Researcher: A tryptophan on a strand marks this site on Gp085, from Pepyhexavirus. The target sequence is: MTDTLYLKEVFVGDTHQFAWLYATNTMNAESTPFPTEDEMITHVVGVFRDELFDENKLVVEATEEQREKLAVEYQKQFGVVDIPVDPPVEDEVPTVEPT

The starting nanobody, numbered sequentially along its chain, is: QVQLQESGGGLVQPGGSLRLSCAASGDFDSVFLVGWYRQAPGHQRELVAVKRNQDTEFYTESVKGRFTISRDNARKMVYLQMNSLKPEDTAVYYCNAILLVSRGGRLEDYSYWGQGTQVTVSS

Predicted starting complex, target first:
Amino acid sequence: MTDTLYLKEVFVGDTHQFAWLYATNTMNAESTPFPTEDEMITHVVGVFRDELFDENKLVVEATEEQREKLAVEYQKQFGVVDIPVDPPVEDEVPTVEPT
Amino acid sequence: QVQLQESGGGLVQPGGSLRLSCAASGDFDSVFLVGWYRQAPGHQRELVAVKRNQDTEFYTESVKGRFTISRDNARKMVYLQMNSLKPEDTAVYYCNAILLVSRGGRLEDYSYWGQGTQVTVSS
């Protein structure tokens, strides 16, 4: 059974914040809420560096925008240059339907 | 359930060093992540460092190369070694633990905080 990481919005008082939820077959761990998405992304990359880009180890439930942020942040933290960070933009192209 | 108690804060000159300690009691074996956060007056609490059960660690950029997080599972201790301290490191430092909880468990059981310890870097 492959573990799953969810990137989610949470409500803390009057504000929306961001958190990750790590789920195994039987156990969950949830992060302390972060004030911004970028702070959550930074934390995720630091914690899950070894499995973040291996779907056999970890399934990441994220938007394409979030996946691009994860890749850019990974390159920033670990010095891996020349990572293509140009994902397909079809899901992020402005349309009449909000995403 | 985990209780956390920080110690080791104090007043130090710029360029000095301090070692923060965090003593854990309770179910330390269920801890997925340990971490240190800090909060300066007028600022939001910010992440400083985290460490997983494995030798995986992350540092915020402003402390990278100067601070080291470590974990002693046998003694249920978490440490933050702070070297080359700067006035901008002045803050209350908080120990944090995030637990793995059974899927039927309560959400308030995931995250635990210490009371904080003051670090002041001033000449």
């Amino acid at each position: 059974m492959t573990d799953t990481l969810y990137l989610k919005e949470v409500f803390v008082g009057d504000t929306h914040q961001f958190a990750w939820l790590y789920a195994t077959n039987t156990m969950n761990a949830e992060s302390t809420p972060f004030p911004t998405e970028d702070e959550m992304i930074t934390h995720v990359v630091g914690v899950f560096r070894d499995e973040l880009f291996d779907e056999n180890k970890l399934v990441v439930e994220a938007t394409e925008e979030q996946r691009e942020k994860l890749a850019v942040e990974y390159q920033k933290q670990f010095g891996v240059v020349d990572i293509p960070v140009d994902p397909p933009v079809e899901d992020e192209v402005p349309t009449v339907e909000p995403t | 359930q985990v209780q956390l108690q920080e110690s080791g804060g104090g007043l130090v000159q710029p360029g000095g060093s301090l070692r923060l300690s965090c003593a854990a009691s309770g179910d330390f074996d269920s801890v997925f992540l340990v971490g240190w956060y800090r909060q300066a007056p007028g600022h939001q609490r910010e992440l400083v460092a985290v460490k997983r059960n494995q030798d995986t660690e992350f540092y915020t950029e402003s402390v990278k190369g100067r601070f080291t997080i470590s974990r002693d599972n046998a003694r249920k201790m978490v440490y933050l070694q702070m070297n080359s301290l700067k006035p901008e490191d002045t803050a209350v430092y908080y120990c944090n633990a995030i637990l793995l909880v059974s899927r039927g468990g309560r959400l308030e059981d995931y995250s635990y905080w210490g009371q904080g310890t003051q670090v002041t870097v001033s000449s």

Modeller: Structures and binding changes alike are computed, not measured. Each step is compared with the reference, the best design so far.

Researcher: True or false: L107P with S111N, both in CDR3, binds less tightly than the start.

Modeller: False; it is predicted to bind more tightly and becomes the reference. Asn111 trades serine's hydrogen bond to target Thr32 for one to the Glu30 backbone, while resting against Thr32. Leu107 only grazed the target and proline makes no steady contact. Either mutation could be responsible.

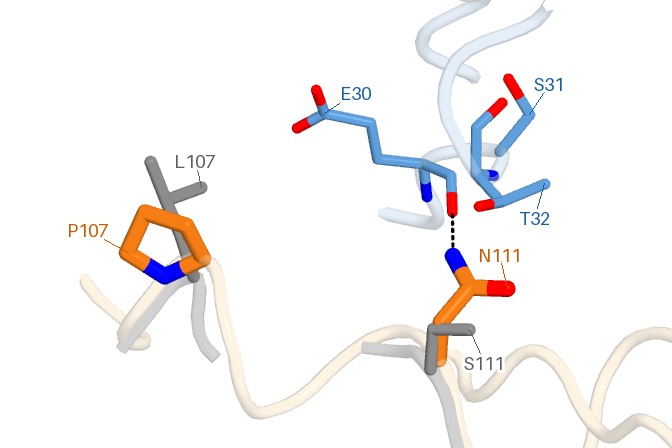
S111N and L107P near target Glu30, Ser31 and Thr32, with old side chains gray, new ones orange and target residues blue. These views use one predicted model apiece and draw its polar contacts as dashes; some don't hold up in repeat predictions, and the text doesn't count them.

Researcher: If we make F58Q in CDR2 and V101N in CDR3, do we lose affinity?

Modeller: Yes, predicted affinity falls sharply. Phe58 lay against target Thr42, Gly46 and Gln77; glutamine keeps only Gly46. Asn101 preserves the backbone bond to target Asn28, so the missing ring is the likelier cause.

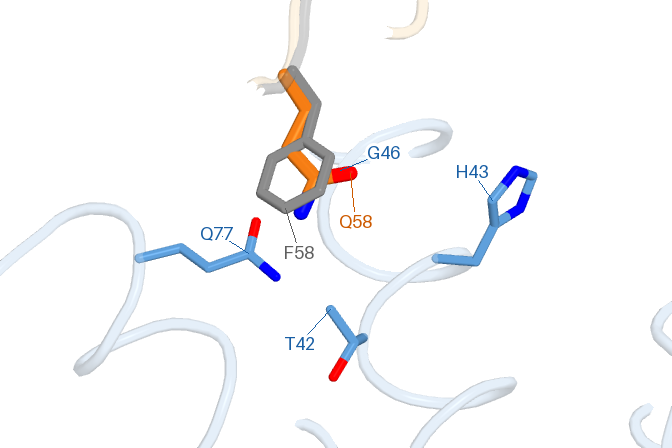
F58Q beside target Thr42, His43, Gly46 and Gln77.

Researcher: Is the interaction likely to be reinforced by R52L in CDR2 with L100Q in CDR3?

Modeller: No, likely badly undermined, with no reliable pose. Arg52 formed a salt bridge with target Glu51 and a hydrogen bond to the Val47 backbone, both impossible for a leucine side chain. Glutamine also puts a polar group where Leu100 met target Tyr22 and Met27.

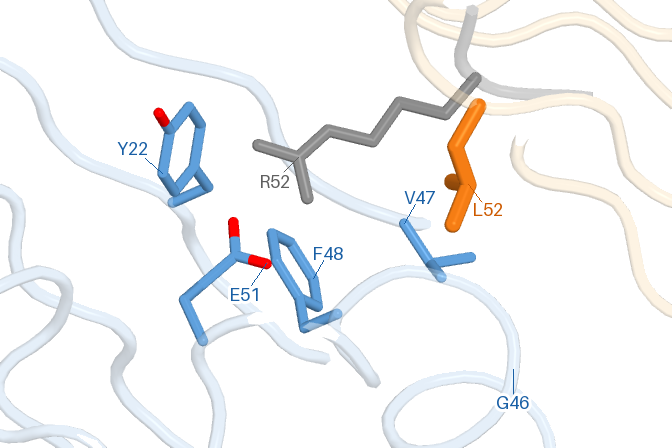
R52L, overlaid on the earlier pose, near target Val47, Phe48 and Glu51.

Researcher: True or false: I98L with R103D, both in CDR3, binds less tightly than the reference.

Modeller: False; predicted binding is roughly equal, so the reference stands. Leu98 adds target Ala29 and Ser31 to its Trp20 contact, while Asp103 gives up arginine's bonds to the backbone of target Thr24 and Thr26. These changes may cancel, or both may matter little.

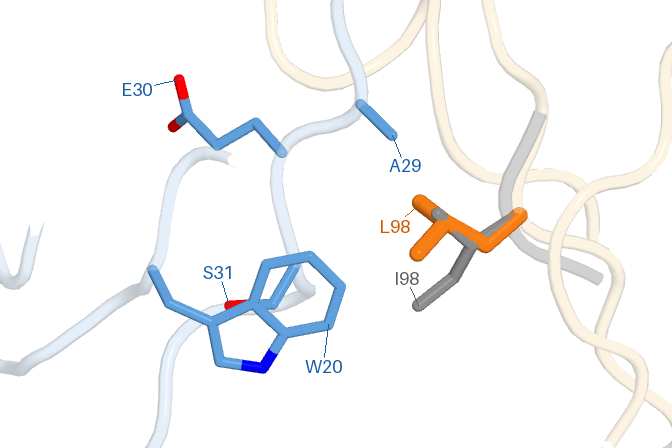
I98L among target Trp20, Ala29, Glu30 and Ser31.

Researcher: Do we lose affinity with F32L in CDR1 and T56D in CDR2?

Modeller: Yes, the predicted loss is large. Phe32 touched target Trp20, Tyr22, Ala29 and Phe48; the smaller leucine reaches only the first two. Asp56 replaces a barely engaged threonine with negative charge beside target Asp50 and Glu51. Both plausibly hurt.

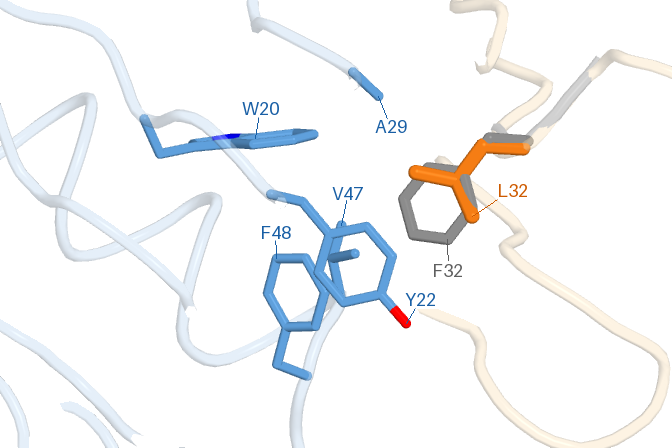
F32L facing target Trp20, Tyr22, Ala29 and Phe48.

Researcher: Are L100I and Y110T, both in CDR3, likely to reinforce the interaction?

Modeller: No, it is likely left as is, and neither is kept. Isoleucine retains leucine's contacts with target Tyr22 and Met27 through Ala29. Thr110 exchanges tyrosine's packing along target Asn28 to Glu30 for a hydrogen bond to the Glu30 backbone, apparently a fair trade.

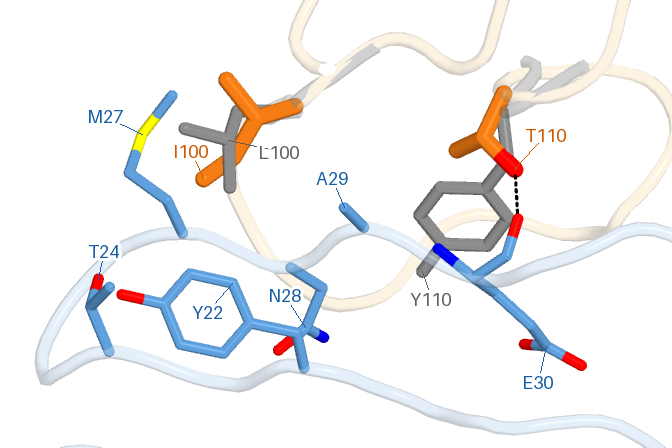
L100I and Y110T along target Tyr22, Met27, Asn28, Ala29 and Glu30.

Researcher: True or false: D55Y in CDR2 with L100Y binds less tightly.

Modeller: False; computed binding is about equal, leaving the reference unchanged. Position 55 bonds to target Arg49 through its backbone, which tyrosine also supplies. Tyr100 loses target Asn28 and Ala29 but keeps Tyr22 and Met27, both suited to a large, mostly nonpolar neighbour.

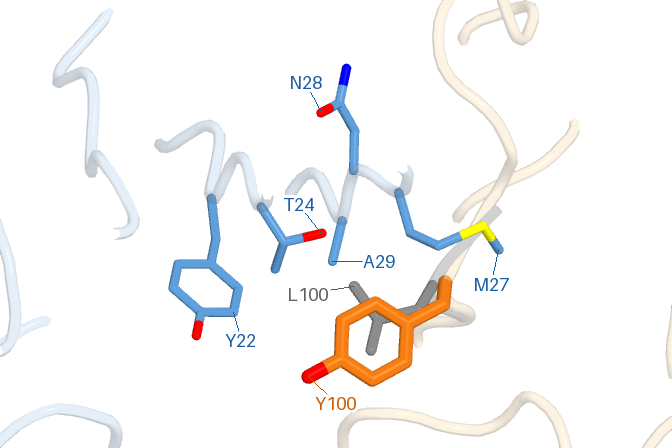
L100Y beside target Tyr22, Met27, Asn28 and Ala29.

Researcher: If we make R103S and N111S, do we lose affinity?

Modeller: No, predicted affinity is kept, and so is the reference. Ser103 drops arginine's hold on the target loop around Thr26, and Ser111 only brushes target Thr32. The contacts don't explain why those losses cost so little.

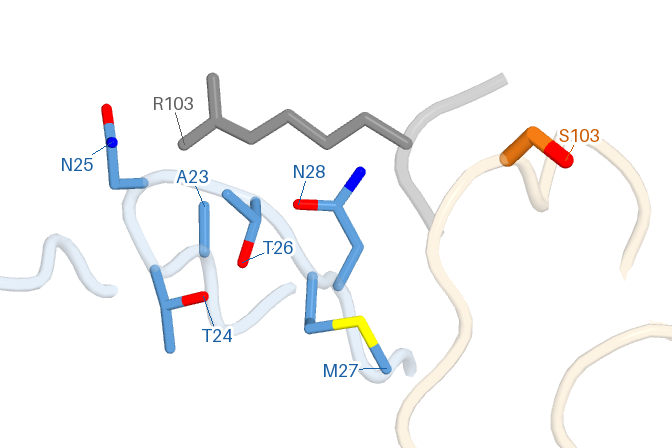
R103S near target Thr24, Thr26, Met27 and Asn28.

Researcher: Is the interaction likely to be reinforced by D55N with L100H?

Modeller: No, likely greatly undermined. Asn55 keeps the backbone bond to target Arg49. His100 holds just target Tyr22 and Met27, as tyrosine did, but its smaller polar ring may suit them less. Binder Arg52 also loses its contacts with target Val47 and Phe48.

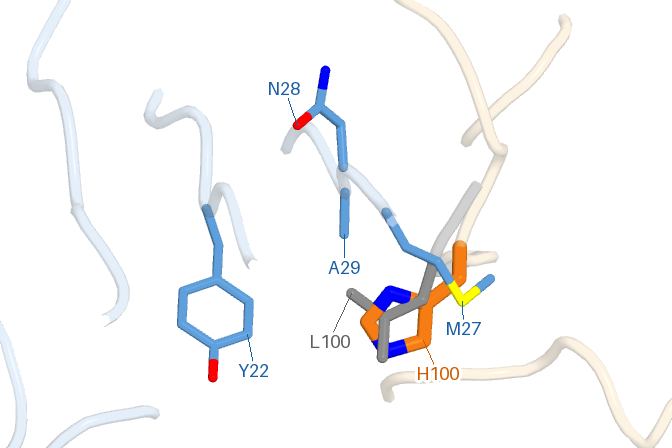
L100H near target Tyr22, Met27, Asn28 and Ala29.

Researcher: True or false: F32L with L33F, both in CDR1, binds less tightly.

Modeller: True, much less tightly in the prediction. Phe33 extends leucine's contact with target Val47 to Trp20 and Phe48, but Leu32 retains only Tyr22. A ring next door apparently cannot replace the one at 32.

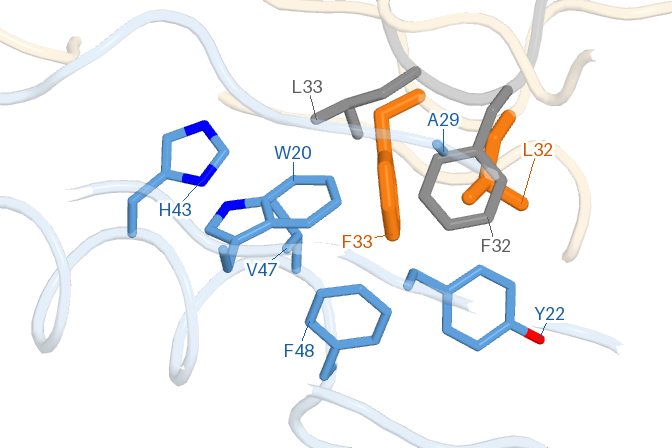
F32L and L33F against target Trp20, Tyr22, Val47 and Phe48.

Researcher: If we pair D55Y with L100H, do we lose affinity?

Modeller: Yes, predicted affinity falls steeply. His100 again touches only target Tyr22 and Met27, and position 55 loses its bond to target Arg49. The tolerated D55Y and L100Y variant differs only at 100, which singles out histidine.

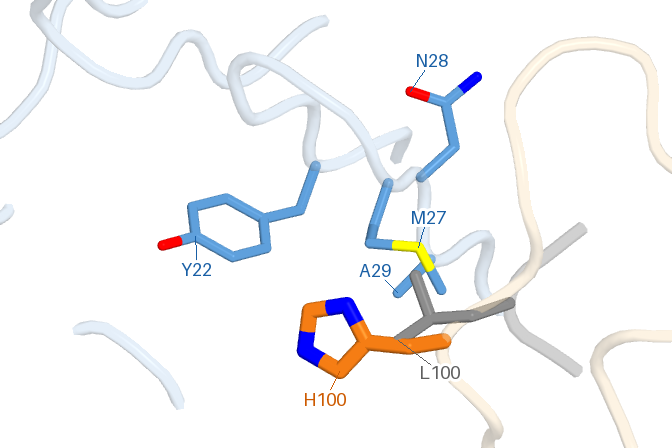
L100H alongside target Tyr22, Met27, Asn28 and Ala29.

Researcher: Is F32D, with V50Q in CDR2, likely to reinforce the interaction?

Modeller: No, it is likely severely undermined, and no pose is trustworthy. Aspartate would bring a charge into the target's aromatic cluster in place of Phe32, probably a costly burial. Val50 only skimmed target His43 and Val47; glutamine's share is unknown.

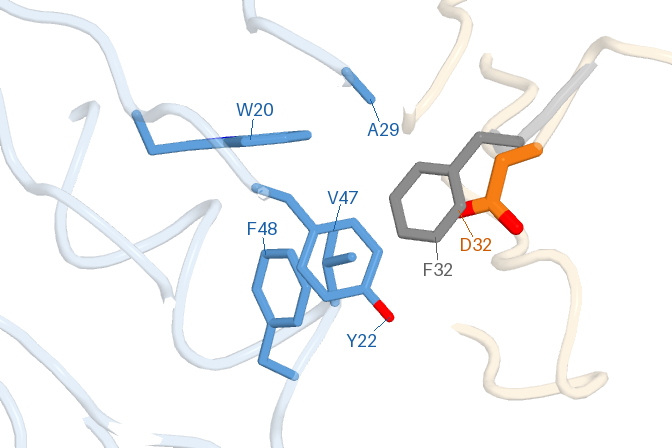
F32D, overlaid on the earlier pose, among target Trp20, Tyr22 and Phe48.

Researcher: True or false: F58N with L100I binds less tightly.

Modeller: True; predicted binding is far weaker, with no dependable pose. Ile100 was tolerated earlier, so suspicion falls on position 58, where a small amide again replaces the ring lying on the target helix at Thr42 and Gly46.

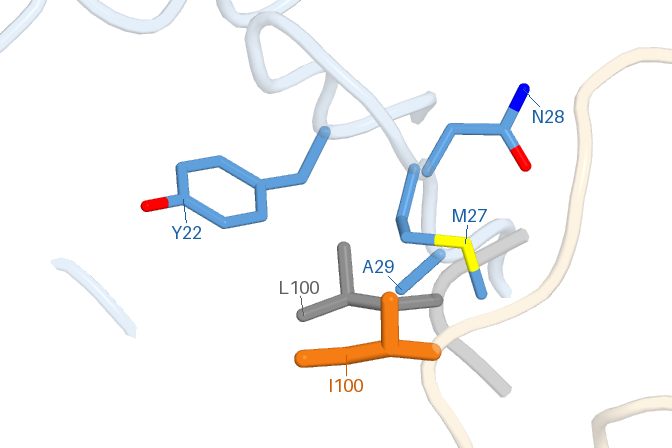
L100I near target Tyr22, Met27, Asn28 and Ala29.

Researcher: If we make V50S and V101Y, do we lose affinity?

Modeller: No, we are predicted to gain it, and this becomes the reference. Ser50 hydrogen-bonds to target His43, which valine hardly reached. Tyr101 keeps the backbone bond to target Asn28 and adds packing on Asn28 and Ala29. Binder framework Tyr37 also gains a bond to target Thr32. The credit cannot be divided.

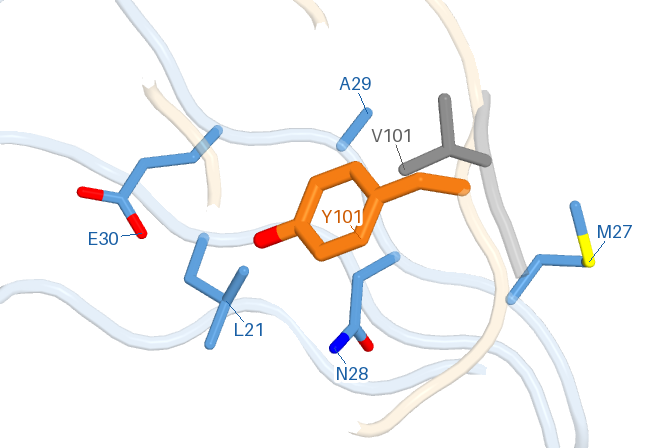
V101Y beside target Met27, Asn28, Ala29 and Glu30.

Researcher: Is the interaction likely to be reinforced by T56N with R103S?

Modeller: Yes, likely reinforced, and both carry forward. Where threonine barely engaged, Asn56 rests on target Val47 and bonds to the backbone of Arg49 and Asp50, a neutral amide suiting this acidic loop. Ser103 sheds arginine's bonds, so Asn56 is the probable contributor, though it is not tested alone.

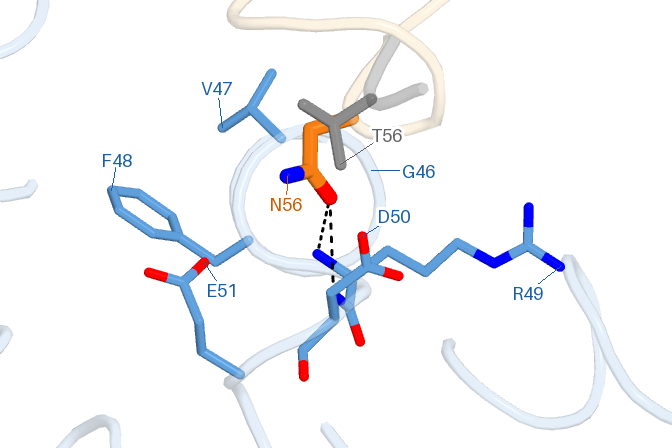
T56N near target Val47, Arg49, Asp50 and Glu51.

Researcher: True or false: F32H with I98Y binds less tightly than this reference.

Modeller: True, by a wide predicted margin. His32 keeps target Trp20, Tyr22 and Ala29 but loses Phe48. Tyr98 retains contact with target Glu30 and Ser31 and adds a bond to the Thr32 backbone. The polar ring at 32 seems the likelier problem, though tyrosine's bulk may contribute.

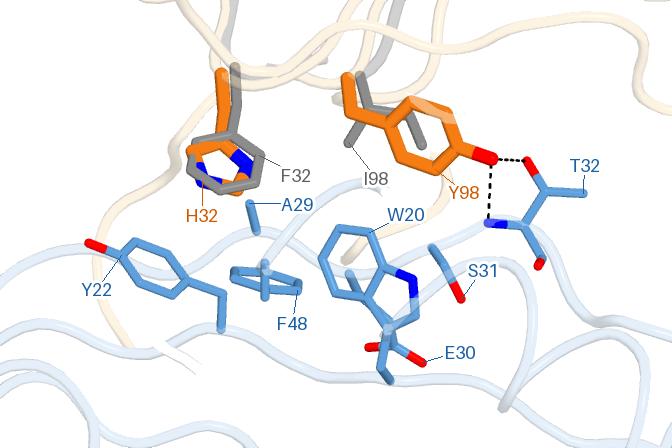
F32H and I98Y near target Trp20, Tyr22, Ser31, Thr32 and Phe48.

Researcher: Do we lose affinity with L33R and I98V?

Modeller: Yes, a great deal in the prediction, and the pose changes. Position 33 leaves target Trp20 and Val47, its arginine reaching Glu30 and the Asn28 backbone instead. Val98 loses target Glu30 and Ser31. A new salt bridge apparently cannot repay the lost packing.

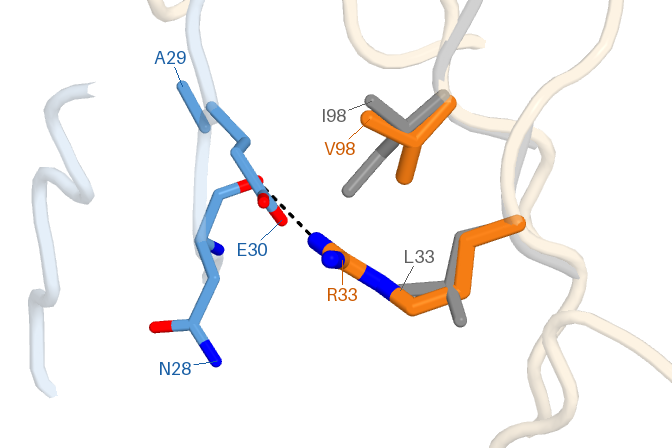
L33R and I98V near target Asn28, Ala29 and Glu30, with the old binder overlaid on the new pose.

Researcher: Are N56L and Y101A likely to reinforce the interaction?

Modeller: No, it is likely undermined. Leu56 touches target Arg49 but cannot make asparagine's hydrogen bonds. Ala101 keeps the backbone bond to target Asn28 without tyrosine's packing. Either loss could account for it.

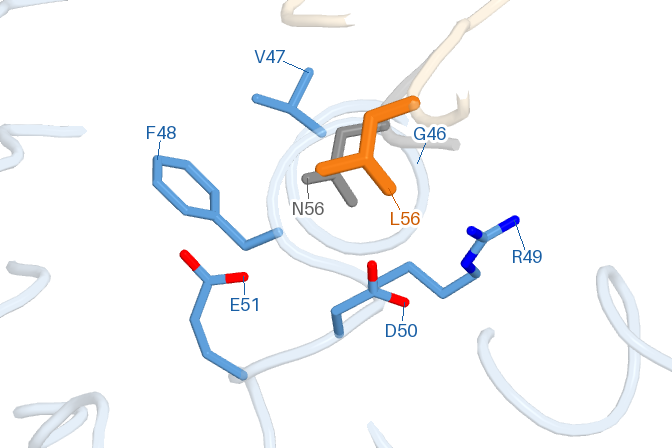
N56L beside target Val47, Arg49 and Asp50.

Researcher: True or false: F32K with P107K binds less tightly.

Modeller: True, far less tightly as modelled, with no credible pose. Lysine would put a charge in Phe32's aromatic surroundings, and Pro107, which now touches target Glu30, is also gone. The earlier steps point toward position 32.

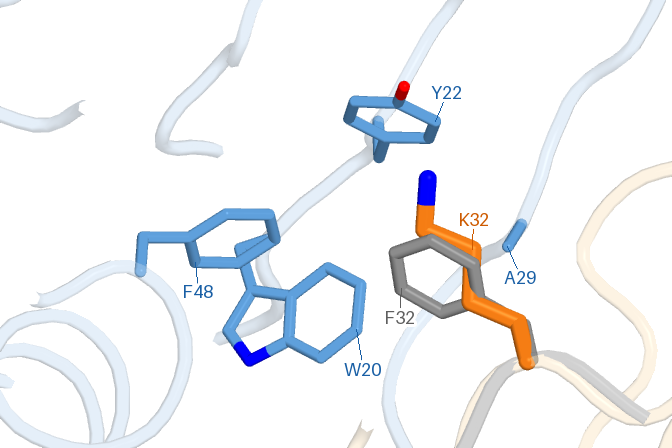
F32K, overlaid on the earlier pose, facing target Trp20, Tyr22, Ala29 and Phe48.

Researcher: Which design is best overall?

Modeller: The one carrying V50S, T56N, V101Y, R103S, L107P and S111N. It is predicted to bind far better than the start, with a confidently modelled interface: QVQLQESGGGLVQPGGSLRLSCAASGDFDSVFLVGWYRQAPGHQRELVASKRNQDNEFYTESVKGRFTISRDNARKMVYLQMNSLKPEDTAVYYCNAILLYSSGGRPEDYNYWGQGTQVTVSS

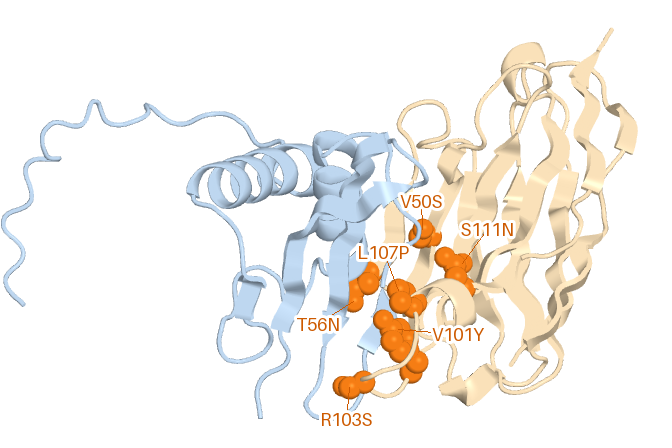
The final complex, target pale blue and binder pale orange, with side chains that differ from the start as orange spheres.

Researcher: What does this target want from a binder?

Modeller: The predictions favor a nonpolar core: binder Phe32 against target Trp20, Tyr22 and Phe48, Leu33 beside it, and Phe58 on the helix. Position 100 accepts leucine, isoleucine or tyrosine against target Tyr22 and Met27.

Around that core, they favor binder Arg52 paired with target Glu51, a small hydroxyl at 50 for target His43, a neutral amide at 56 for the loop backbone, and tyrosine at 101 over target Asn28 and Ala29. Binder position 103 appears permissive.

They disfavor smaller, polar or charged residues at binder position 32, arginine at 33, amides at 58, histidine at 100, and an acid at 56 beside target Asp50 and Glu51. Because mutations come in pairs, most of these preferences remain inferences.